The binder covers a patch of strands and adjoining loops on the UBX domain of the NSFL1 cofactor p47 homolog from Dictyostelium discoideum. The strands present a leucine beside polar and positively charged side chains, one loop carries a phenylalanine and a proline, and another offers an asparagine. All structures and binding effects described here are computed, and none has been measured.

Target: QSQPTTTVQIRLANGSRLSTTFNHSHTLQDVINYINSSSGSNQSFDLLTGFPQKPVTNPTSTTLKDAGLLNALLIQK

Starting minibinder, 87 residues: SEERERELTRRGRRLNRYFEEKRQLQKEGRLSNEEMLRVIEEIIRETEEVIEEMEDPELREELRELLEMFRQLREEVRREVERERRQ

Predicted complex (target, then binder):
Amino acid sequence: QSQPTTTVQIRLANGSRLSTTFNHSHTLQDVINYINSSSGSNQSFDLLTGFPQKPVTNPTSTTLKDAGLLNALLIQK
Amino acid sequence: SEERERELTRRGRRLNRYFEEKRQLQKEGRLSNEEMLRVIEEIIRETEEVIEEMEDPELREELRELLEMFRQLREEVRREVERERRQ
Repeated sequence: QSQPTTTVQIRLANGSRLSTTFNHSHTLQDVINYINSSSGSNQSFDLLTGFPQKPVTNPTSTTLKDAGLLNALLIQK
Repeated sequence: SEERERELTRRGRRLNRYFEEKRQLQKEGRLSNEEMLRVIEEIIRETEEVIEEMEDPELREELRELLEMFRQLREEVRREVERERRQ
């Protein structure tokens, strides 16, 4: 039985874009871990969303669904 | 004026939320790739209009970042439309 999914677009700090699929139940920390794995880096960064841009909060406890980030465009700074 | 800048900011916020809503419909199969392509093109035009009138340089740069992402997504969706037409 599959879980509902969403596609997240991320503009990386270097200007390139990642597009990947997460479950609604994945957390913002899962997104951060994916970015680090894809870039080979463990450097800290801010992750922003929306307009005007606001940082995402509580990444370890907030799911993508609960944060209202389904199909969101995310900006790494 | 500050009132005009607040209206432009609200318009930018609505464009971002409109994109998210339509993208969800596309994933649910309620909006075709061709329809999504037209939606993205509409969003690009309107985002360009807001950028041109926005005076706040920081907000304008944020919109330019969104515009770049919309343009990249347009090309991604366009390729999906072309793939479907070949099938």

At the start, binder helix 1 reaches from target Pro52 across Leu73 and Asn71 to Thr7. Helix 3 lies against target Phe51 and Leu73 and pairs its glutamates with Arg11, Arg17 and Lys77. Each trial makes replacements in the baseline, the best binder so far, and is compared with it.

Trial 1, Arg23His, ranks slightly better and becomes the baseline. On helix 1, the arginine lay against target Asn71, whereas the histidine meets Gln9. Binder Arg13 and Glu20 also gain hydrogen bonds to the target backbone, so the benefit may come from a small adjustment of the helix.

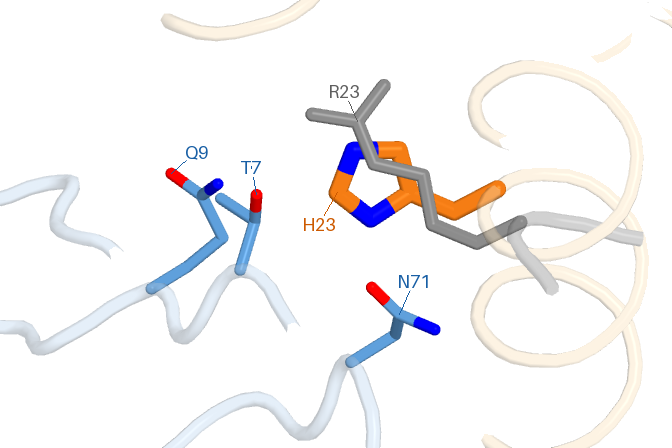
Arg23His beside target Thr7, Gln9 and Asn71, with the old side chain gray, the new one orange and target residues blue. Dashes in these pictures mark polar contacts in a single prediction; a bond that most other predictions lack is treated as absent in the text.

Trial 2, Glu62Leu + Leu73Ser, ranks far worse and is dropped. On helix 3, Glu62 touched target Phe51 and hydrogen-bonded to the Gln53 backbone, while binder Leu73 rested on target Gln9 and Arg17. Leucine cannot make that bond and serine offers little packing surface. Either loss could matter, but the variant has no reliable placement to inspect.

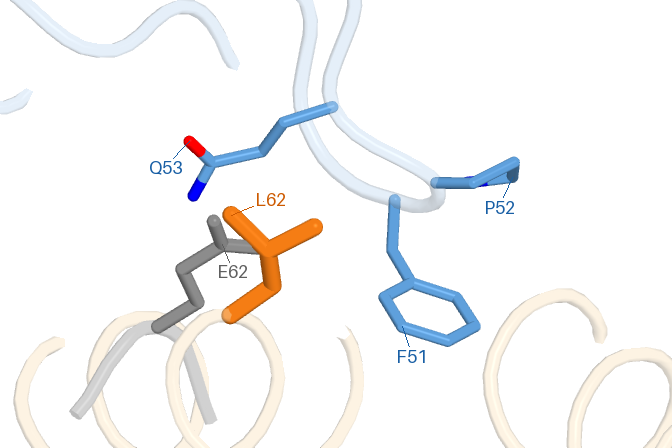
Glu62Leu with target Phe51, Pro52 and Gln53.

In trial 3, Phe19Leu sends computed binding sharply down, and the baseline stays. The ring on helix 1 lay against target Leu73, and without it the binder's position becomes uncertain. Since leucine is also hydrophobic, the ring's size or flat shape probably matters.

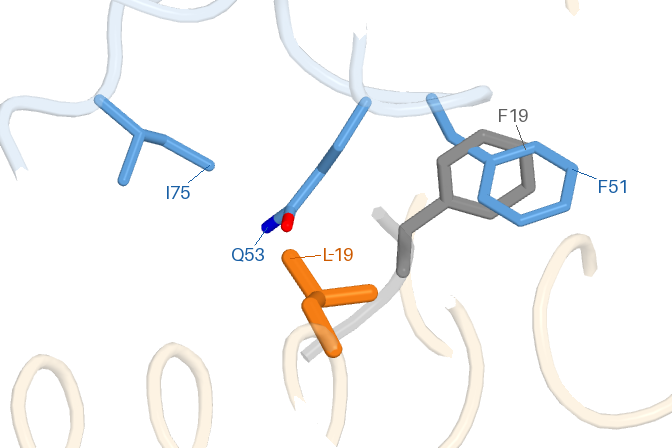
Phe19Leu, with the old binder laid onto the new pose, near target Phe51, Gln53 and Ile75.

Trial 4, Glu20Arg + Gln72Asp, comes out ahead in the prediction, and both replacements are carried forward. Binder position 20 still touches target Ala72 but trades a hydrogen bond to the backbone of target Leu73 for bonds to those of Gly68 and Leu70. Arginine is a long donor, well suited to reaching loop carbonyls. On helix 3, Asp72 turns a neutral contact with target Arg17 into a salt bridge. Either change could supply the gain.

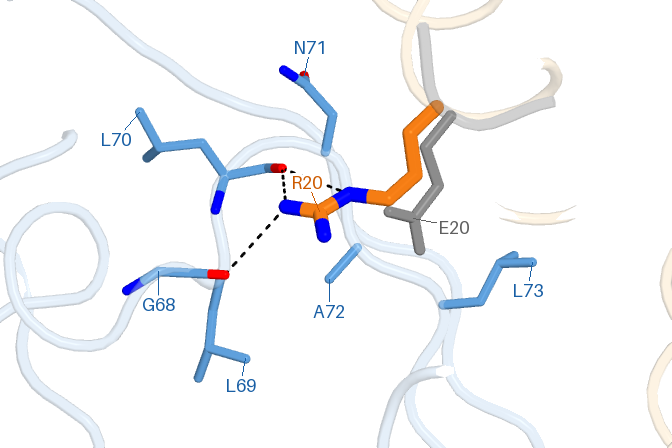
Glu20Arg beside the target stretch from Gly68 to Leu73.

Trial 5, Thr9Val + Met54Leu, ranks worse and is set aside. Binder position 9 on helix 1 still meets target Pro52, and loop position 54 still only grazes Phe51. Binder Asn16 and His23 lose contact with target Gly50 and Gln9, respectively, but the contacts at the replaced sites do not explain the result.

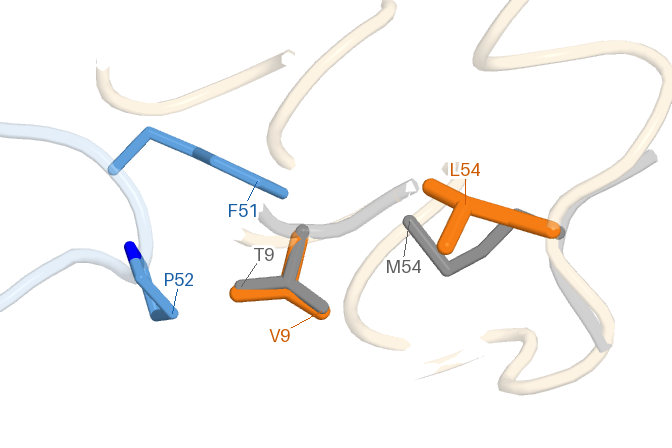
Thr9Val + Met54Leu with target Phe51 and Pro52.

With Arg20Gln + Leu73Val, trial 6 falls far behind in the prediction, leaving the baseline unchanged. Glutamine preserves arginine's hydrogen bonds to the target loop, whereas the shorter valine loses target Arg17 and scarcely reaches Gln9. This suggests that lost packing at binder position 73 is costly, although the replacements are not tested separately.

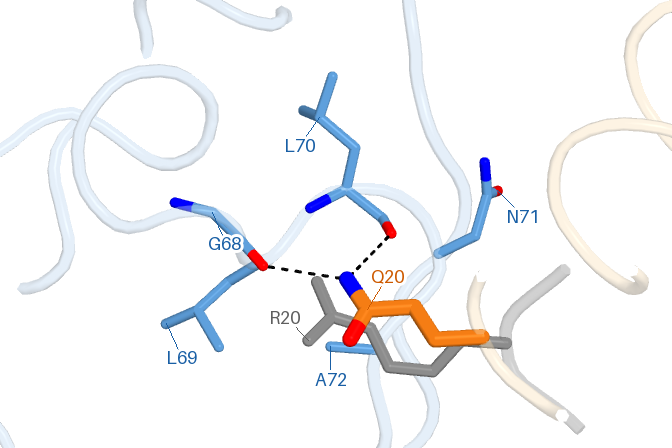
Arg20Gln beside the target loop from Gly68 to Ala72.

Trial 7, Leu63Trp, ranks far worse, so leucine stays. Both side chains reach from helix 3 to target Phe51, but with tryptophan, binder Thr9 and Asn16 lose their contacts with target Pro52 and Gly50. The bulky ring may disturb how this loop sits between the helices.

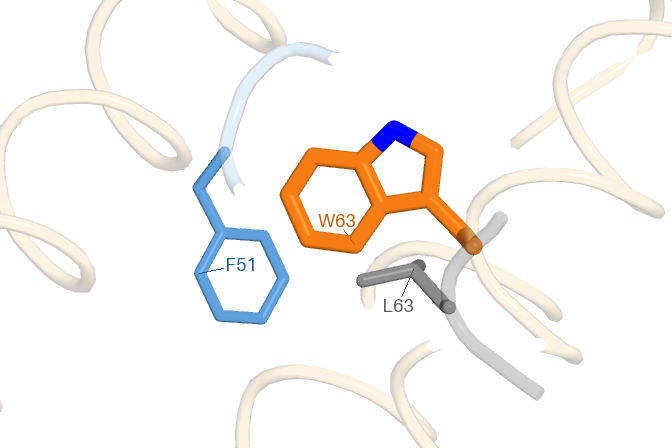
Leu63Trp with target Phe51.

In trial 8, Arg20Tyr brings computed binding down and is not kept. Tyrosine lies against target Asn71, Ala72 and Leu73, hydrogen-bonding to Thr49 and the Leu73 backbone. These contacts apparently do not make up for losing arginine's charge or its bonds to the target backbone at Gly68 and Leu70.

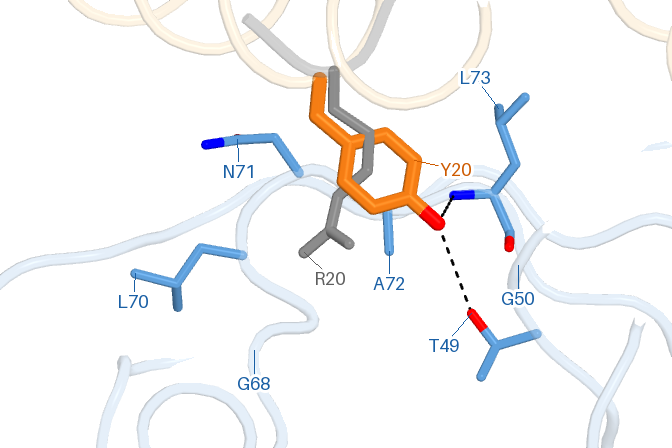
Arg20Tyr among target Thr49, Gly68, Leu70, Asn71, Ala72 and Leu73.

In trial 9, Asn16Ile + Phe19Tyr brings computed binding up, giving a new baseline. On helix 1, Asn16 touched only target Gly50, while isoleucine also reaches Phe51 and Leu73, a hydrophobic surface that suits it. Tyr19 keeps an aromatic ring on target Leu73, and binder Arg13 regains a hydrogen bond to the target Phe51 backbone. The wider packing is a plausible cause, but neither replacement can be credited alone.

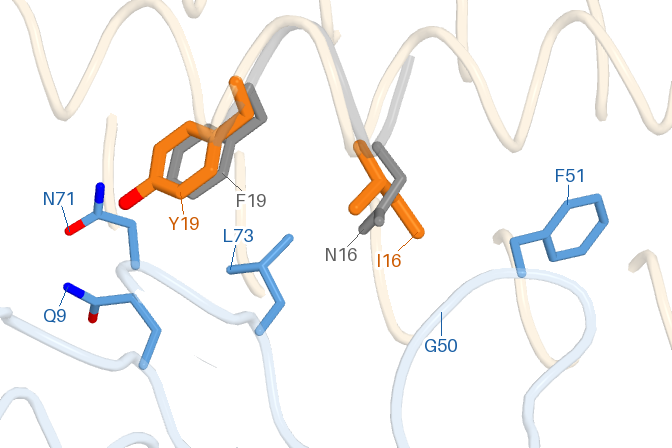
Asn16Ile + Phe19Tyr with target Gln9, Gly50, Phe51, Asn71 and Leu73.

Trial 10, Glu62Gln, ranks about the same, and the baseline keeps glutamate. Glutamine no longer touches target Pro52 but retains the Phe51 contact and the hydrogen bond to the Gln53 backbone. The negative charge therefore seems unnecessary here.

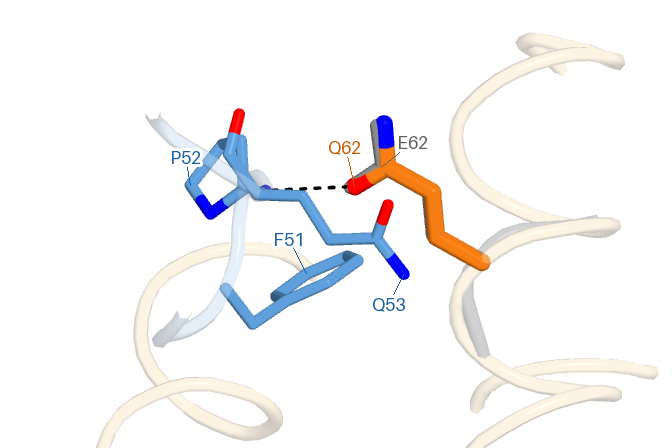
Glu62Gln with target Phe51, Pro52 and Gln53.

Trial 11, Met69Leu + Phe70Leu, comes out far behind in the prediction and is discarded. Both original helix 3 residues covered target Leu73, and the methionine also reached Gln9 and Arg11. The variant cannot be placed with confidence. Branched leucines may lack methionine's flexible reach, phenylalanine's broad face, or both.

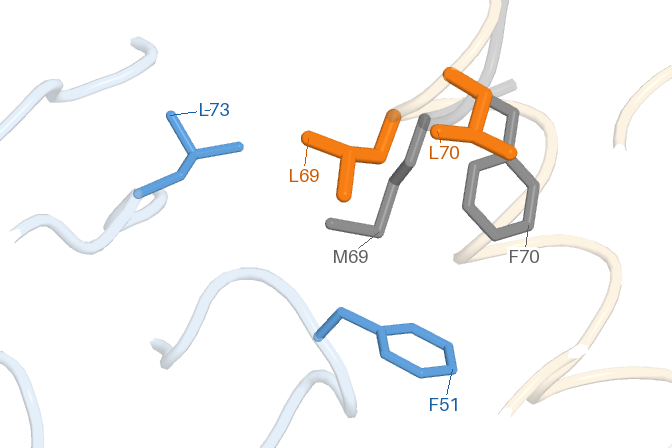
Met69Leu + Phe70Leu, with the old binder overlaid on the new pose, near target Phe51 and Leu73.

In trial 12, Lys27Thr + Glu62Gln leaves computed binding about level, and neither is adopted. Lys27 on helix 1 hydrogen-bonded to target Thr5, while threonine finds no lasting partner. Binder Gln62 behaves as it did alone, which suggests that the lysine's bonds contribute little.

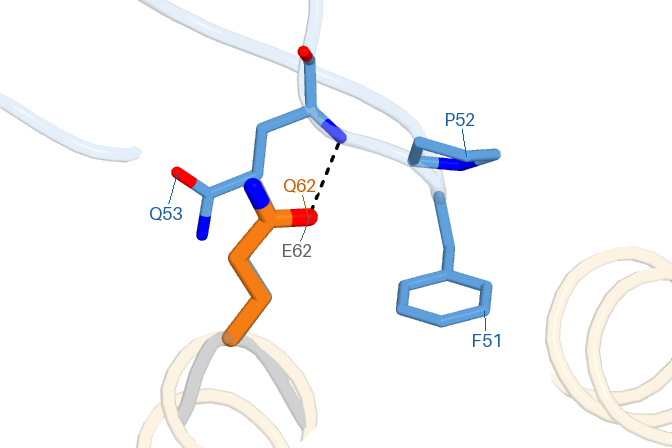
Glu62Gln in trial 12, beside target Phe51, Pro52 and Gln53.

Trial 13, Glu68Gln + Met69Asp, ranks worse and is dropped. The salt bridge to target Arg11 passes from binder position 68 to 69, leaving Gln68 without a steady contact. Methionine's packing against target Gln9 and Leu73 disappears, so the binder seems to give up hydrophobic cover while merely relocating a charge pair.

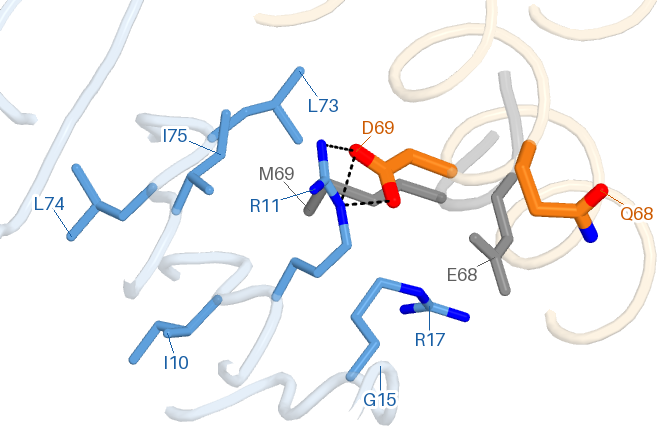
Glu68Gln + Met69Asp near target Ile10, Arg11, Arg17, Leu73 and Ile75.

With Ile16Leu + Glu68His in trial 14, computed binding goes down and the baseline holds. Leucine touches the same target residues as isoleucine, but histidine only brushes target Arg11 and Gly15. Binder positions 68 and 65 both lose their salt bridges to Arg11. That is the likelier cause, though leucine's different shape may contribute.

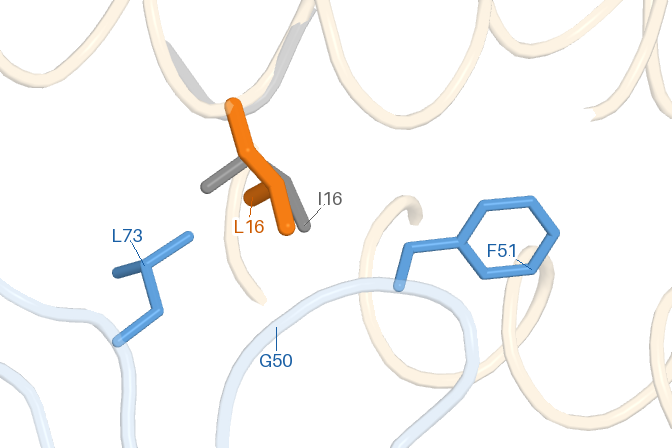
Ile16Leu with target Gly50, Phe51 and Leu73.

Trial 15, Leu66Arg + Glu68Phe, ranks far worse and is not carried forward. Leu66 on helix 3 sat just within reach of target Phe51 and Leu73, a nonpolar setting for arginine's charge. Phenylalanine cannot replace the salt bridge from binder Glu68 to target Arg11. Both explanations are tentative because no dependable bound arrangement emerges.

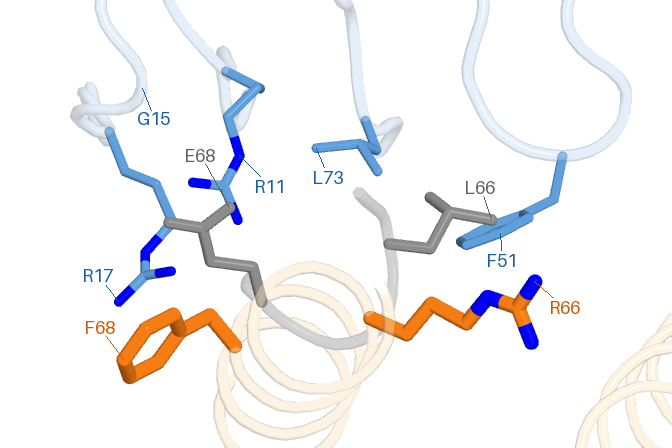
Leu66Arg + Glu68Phe with target Arg11, Gly15, Arg17, Phe51 and Leu73.

In trial 16, Gln24Ser + Phe70Lys comes out far behind in the prediction, and the baseline stands. On helix 1, serine may be too short to keep glutamine's hydrogen bond to target Asn71. Lysine puts a charge where a ring covered target Leu73. The binder's placement is again uncertain, as in trial 11, which also removed its Phe70, though neither trial isolates that residue.

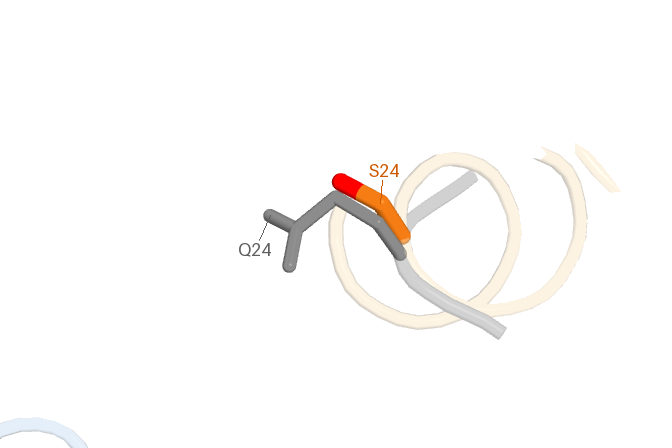
Gln24Ser, with the old binder laid onto the new pose.

The best design is the baseline from trial 9. It carries Asn16Ile + Phe19Tyr + Glu20Arg + Arg23His + Gln72Asp, ranks far better than the start and has a confidently predicted interface.

Final design: SEERERELTRRGRRLIRYYREKHQLQKEGRLSNEEMLRVIEEIIRETEEVIEEMEDPELREELRELLEMFRDLREEVRREVERERRQ

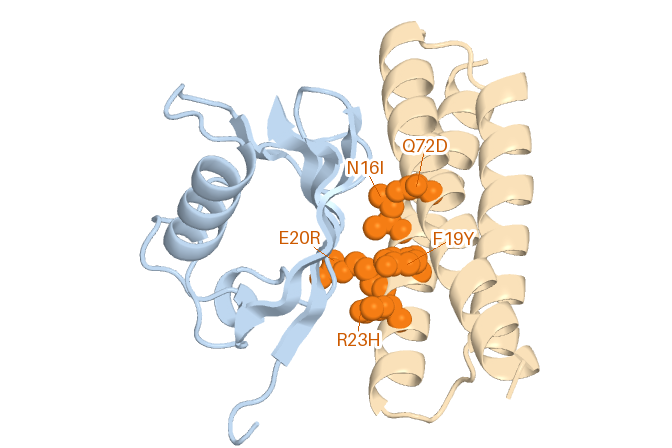
The whole final complex, with the target pale blue, the binder pale orange and side chains that differ from the start as orange spheres.

The predictions favor a closely fitted hydrophobic center over target Phe51 and Leu73. On the binder, that means an aromatic ring at 19 and leucine rather than tryptophan at 63. Paired replacements also support Ile16, Met69 and Phe70, along with binder Leu73 against target Gln9 and Arg17.

Around this center, they favor binder Arg20 for the target backbone at Gly68 and Leu70, with a slight preference for histidine at 23. Acidic side chains at binder positions 65, 68, 72 and 76 complement target Arg11, Arg17 and Lys77, although 65 and 76 are never varied. Binder position 62 accepts glutamate or glutamine, and 27 appears tolerant. The changes to avoid, as far as the predictions show, are shrinking the hydrophobic side chains at 19, 70 or 73, placing charge at 66, 69 or 70, and removing the acid at 68.